User: How can a nanobody grip a site that mixes greasy side chains with exposed backbone groups needing hydrogen-bond partners? The target is a peptidoglycan-binding protein, possibly just one domain.

Target: MATVKFFLGIVCLALAGSDSLPGGDSINLRQDPALADRKRLLQVAEKELGVRERSGKNDGPRVAGYLSYVNVPEGSAWCAAFVSWVFGQAGYPVPRTAWSPALFPLSKRTKDIRPGIVFGIYFSHLKRIAHCGFAERSDGDWLITIEGNTNPAGSREGDGVYRKRRHLKAVKYFADWAKRKGVEDEN

Starting nanobody: QVQLVESGGGVVQPGRSLRLSCAASGFIIEFELMGWYRQAPGKQRELVASIDSDGGSTNYADSVKGRFTISRDNSKNTMYLQMNSLKPEDTAVYYCARIFYGSEGGPSPEYYWGQGTQVTVSS

Model: It has to cover nonpolar surface while making up for the water it strips from polar groups. All structures and binding effects here are evaluated computationally, not measured. Numbering runs sequentially along each chain, not by an antibody scheme, and each variant is compared with the baseline, the best design so far.

User: What does Y to F at position 112, in CDR3, do?

Model: Predicted affinity is essentially unchanged, so the baseline stays. Y112 lies against target V72 and P73 and hydrogen-bonds to the N71 backbone. Phenylalanine touches all three but loses that bond, and binder E32 loses one to the target's A98 backbone. The ring seems to matter more than its hydroxyl.

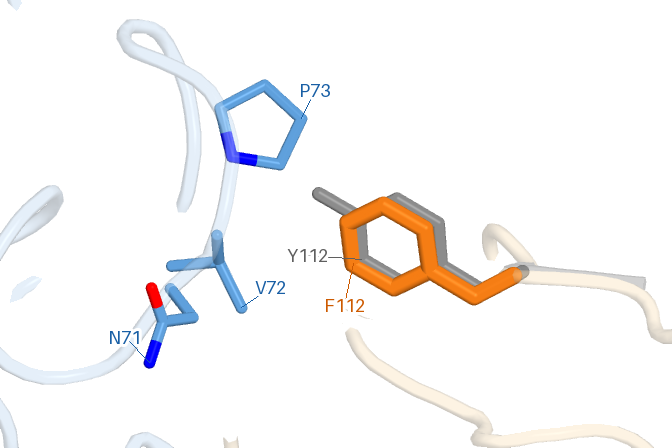
Y to F at position 112 beside target N71, V72 and P73, with the old side chain gray, the new one orange and target residues blue. These views use one predicted model apiece and draw its polar contacts as dashes; the description keeps to bonds found in a majority of the models.

User: And R to K at position 98, also in CDR3?

Model: Predicted affinity falls sharply. R98 hydrogen-bonds to the backbone of target V70 and N71, while the lysine variant cannot be placed reliably. Both residues are positive, so arginine's reach and multiple donors probably make the difference.

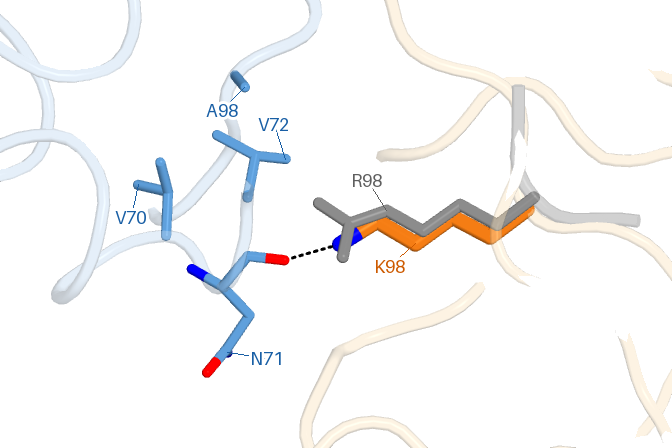
R to K at position 98, with target V70, N71, V72 and A98.

User: What about F to V at position 31, in CDR1?

Model: It ranks worse. F31 rests on target V94, and its backbone bonds to T97. The valine variant's pose is uncertain, but a short, branched side chain plausibly covers less of this surface.

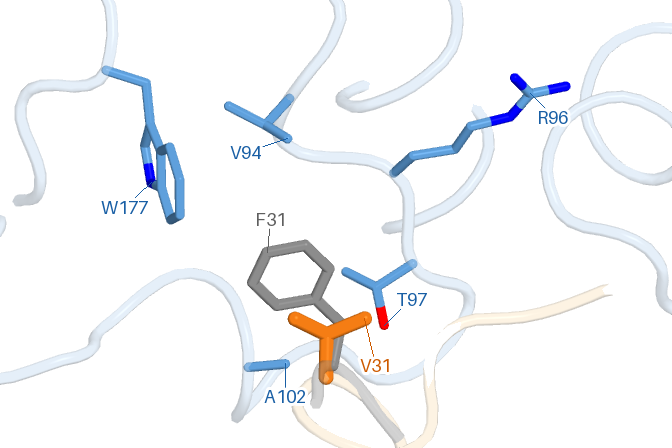
F to V at position 31, near target V94, T97 and W177.

User: Y to R at position 101, in CDR3?

Model: This variant is a much poorer predicted binder. Y101 leans on target W99 and pairs backbone to backbone with A77. No dependable pose emerges with arginine, whose flexible, charged chain may be a poor substitute for a ring against tryptophan.

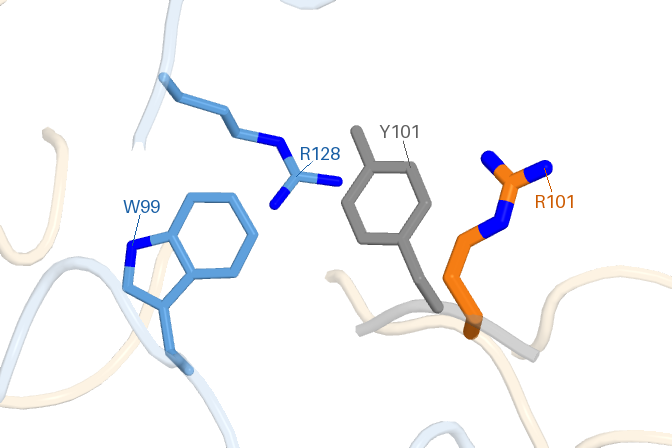
Y to R at position 101, overlaid on the baseline pose, with target W99 and R128.

User: How does E to R at position 32, in CDR1, fare?

Model: Predicted affinity is far lower. E32 sits against target T97, hydrogen-bonding to it and to the A98 backbone. Arginine's contacts are unresolved, but replacing an acceptor with a longer, positive donor likely disrupts those bonds.

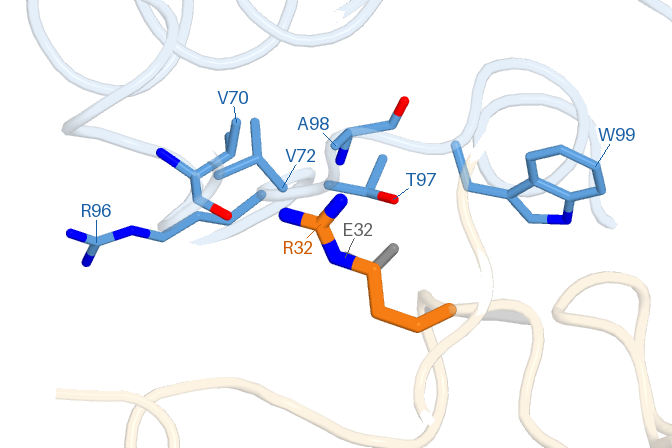
E to R at position 32, overlaid on the baseline pose, with target R96, T97 and A98.

User: Y to W at position 112?

Model: It ranks far worse. Tyrosine's fit against target N71, V72 and P73 gives way to an uncertain pose. Since phenylalanine is tolerated, the double ring is probably too bulky.

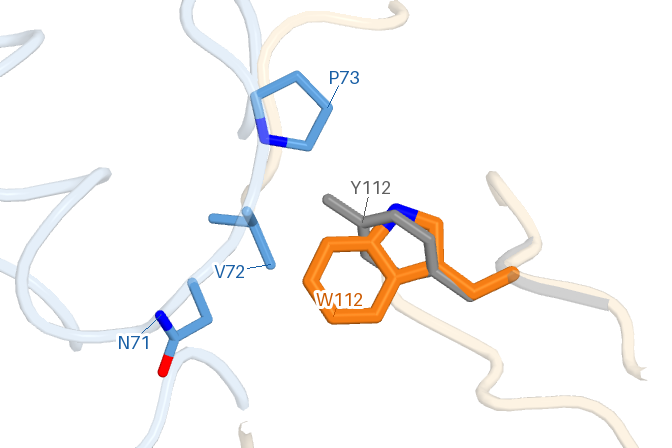
Y to W at position 112, overlaid on the baseline pose, with target N71, V72 and P73.

User: What if L to Y at position 33, S to Y at position 53 and E to S at position 104 come together?

Model: They are expected to reduce affinity greatly. In the baseline, L33 in CDR1 contacts target W99, and S53 in CDR2 meets target A102. E104 in CDR3 touches target A77 and C79, bonding to the latter's backbone. The variant has no trustworthy pose, and this comparison cannot single out one edit.

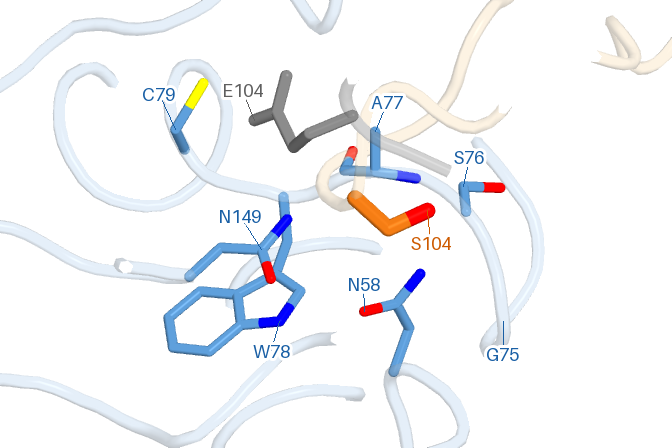
E to S at position 104, overlaid on the baseline pose, with target A77, C79 and N149.

User: S to R at position 103, in CDR3?

Model: Predicted affinity rises, and this becomes the baseline. Serine only grazes target N58 and A77, whereas arginine reaches target E157. The resulting salt bridge is the likely source of the gain.

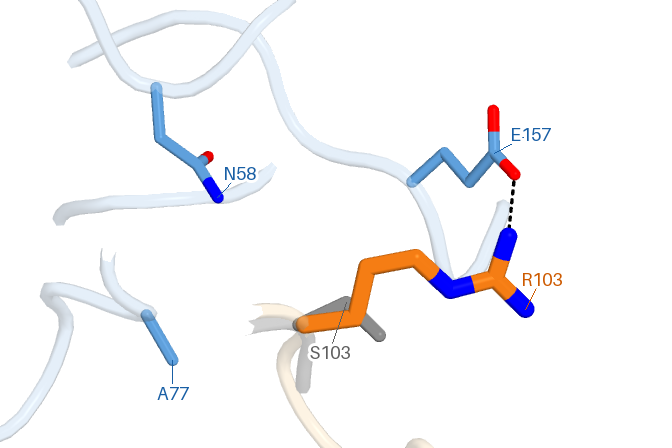
S to R at position 103, with target N58, A77 and E157.

User: And L to Y at position 33 alone?

Model: Predicted affinity falls steeply, so leucine stays. L33 nestles against target W99, while the tyrosine variant finds no convincing placement. A larger, rigid ring may crowd that spot.

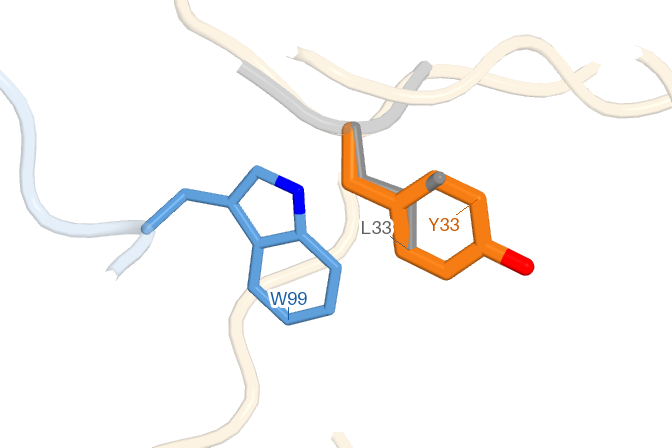
L to Y at position 33, overlaid on the baseline pose, with target W99.

User: How about E to D at position 32, Y to F at position 101 and E to S at position 104?

Model: The combination is a poorer predicted binder and is dropped. D32 only brushes target T97 and W99, losing glutamate's hydrogen bonds. F101 keeps tyrosine's contacts with target A77 and W99. In this baseline E104 contacts target A77, C79 and N149 and bonds to H131 and N149, whereas serine merely skims N58. Binder G102 also loses its bond to target N58, and R103 its salt bridge. The two shortened side chains are the likelier culprits, though neither is isolated.

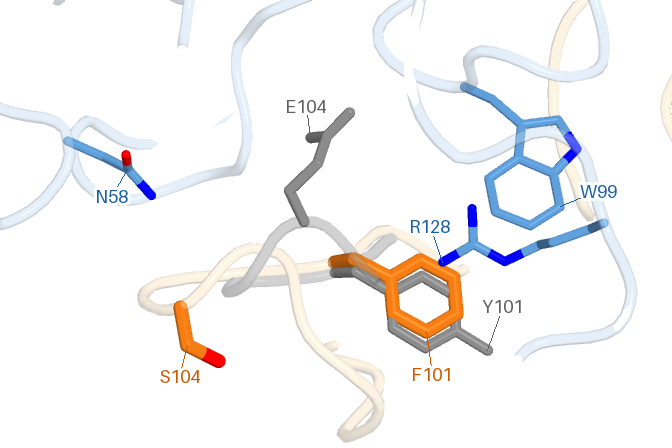
E to S at position 104 and Y to F at position 101, with the old binder overlaid on the new pose beside target N58, W99 and R128.

User: G to K at position 102, in CDR3?

Model: Predicted affinity is much higher, making this the baseline. K102 keeps glycine's backbone bond to target N58 and adds a backbone-to-backbone bond with A77. Binder E104 trades packing against target A77 for H131, and the backbone of binder G105 gains a bond to target H125. Because lysine bonds through its main chain, the benefit may come from a less flexible loop rather than from charge.

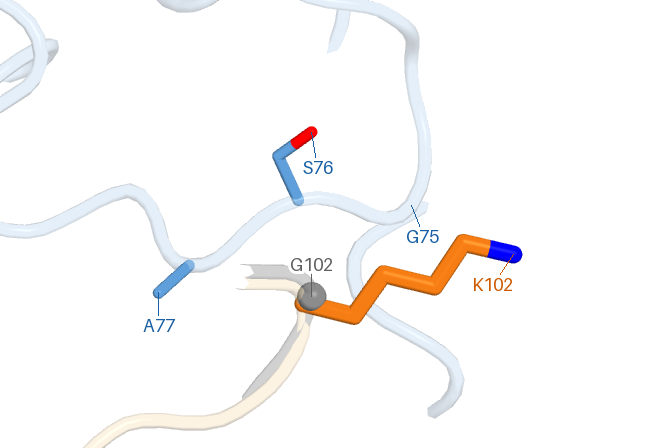
G to K at position 102, with target G75, S76 and A77.

User: What about I to F at position 29, R to S at position 103 and Y to F at position 112?

Model: This variant ranks better, and all three edits carry forward. Neither residue at position 29, in CDR1, holds a steady target contact. R103 by now only grazes target A77 and E157, and serine grazes A77. F112 stays against target V72 and P73 without the N71 bond.

Elsewhere, binder F27, I28 and F31 gain contacts with target N71, R96 and P95 respectively, while binder V2 leaves N71 and S53 leaves A102. F29 may reshape CDR1 indirectly, but no single edit can be credited.

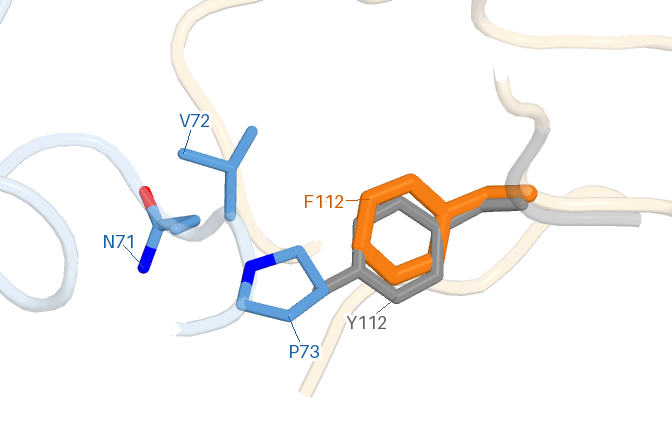
Y to F at position 112, with target N71, V72 and P73.

User: Y to W at position 101?

Model: Predicted affinity holds about level, and the baseline keeps tyrosine. Both rings lie against target W99, and the backbone bond to A77 persists, suggesting room for different aromatics.

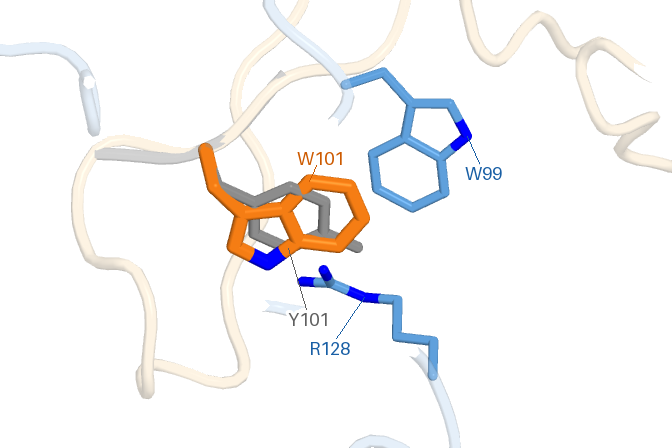
Y to W at position 101, with target W99 and R128.

User: And in CDR1, F to Y at position 27, I to Q at position 28 and F to I at position 31?

Model: Together they rank far worse. F27 contacts target N71, I28 meets target R96, and F31 now spans target V94, P95, T97, A102 and W177. The variant's pose is unreliable. Losing the ring at 31 may contribute, as the valine variant suggests, but so may the two more polar replacements.

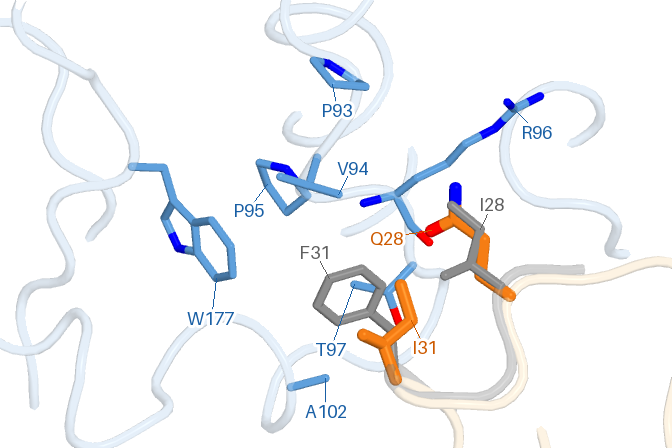
F to I at position 31 and I to Q at position 28, near target V94, P95, R96 and W177.

User: F to S at position 112?

Model: This edit is expected to reduce affinity severely. F112 covers target V72 and P73, whereas serine makes no lasting contact, and binder F27 also loses target N71. A single six-membered ring appears to be the size that fits.

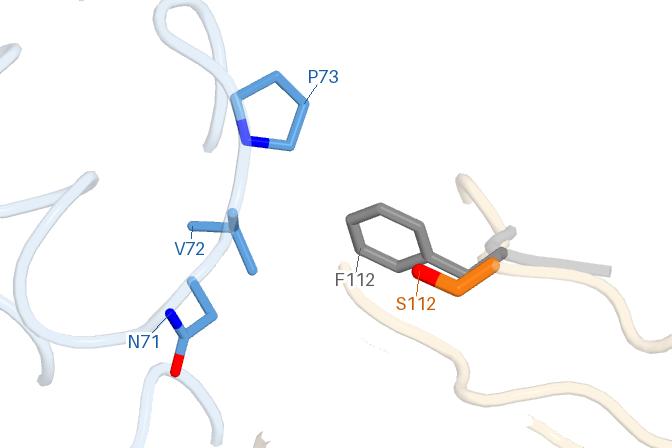
F to S at position 112, with target N71, V72 and P73.

User: Which design ranks best overall?

Model: The one carrying I to F at position 29, G to K at position 102 and Y to F at position 112, with serine restored at 103. Its predicted affinity is far higher than the start's, and its interface is modelled with confidence.

Final nanobody: QVQLVESGGGVVQPGRSLRLSCAASGFIFEFELMGWYRQAPGKQRELVASIDSDGGSTNYADSVKGRFTISRDNSKNTMYLQMNSLKPEDTAVYYCARIFYKSEGGPSPEYFWGQGTQVTVSS

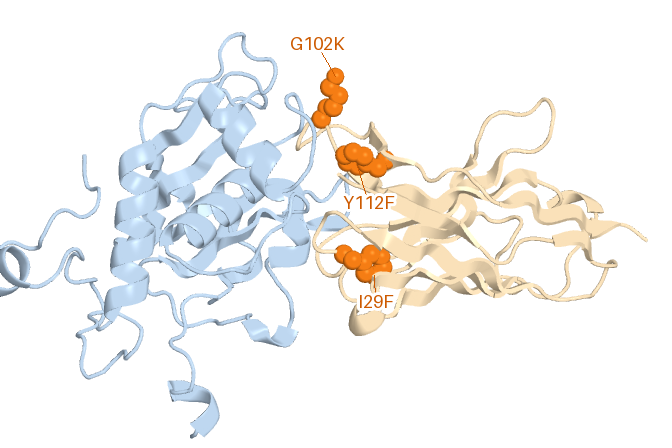
The final complex, with the target pale blue, the binder pale orange and side chains that differ from the start as orange spheres.

User: So what does this target want from a binder?

Model: The predictions favor well-sized nonpolar side chains: phenylalanine at 31 on the target patch around V94, phenylalanine or tyrosine at 112 on target V72 and P73, and leucine at 33 plus an aromatic at 101 against target W99. Binder F100 and D52 also contact the latter two patches respectively, though no variant tests them.

For polar contacts, they favor long side chains: R98 for the target's V70 and N71 backbone, E32 for target T97 and A98 and, less certainly, E104 for target H131. At 102 they prefer lysine to glycine, apparently for backbone pairing with target A77.

They disfavor valine at 31, charge reversal at 32, tyrosine at 33, lysine at 98, arginine at 101, and either tryptophan or serine at 112.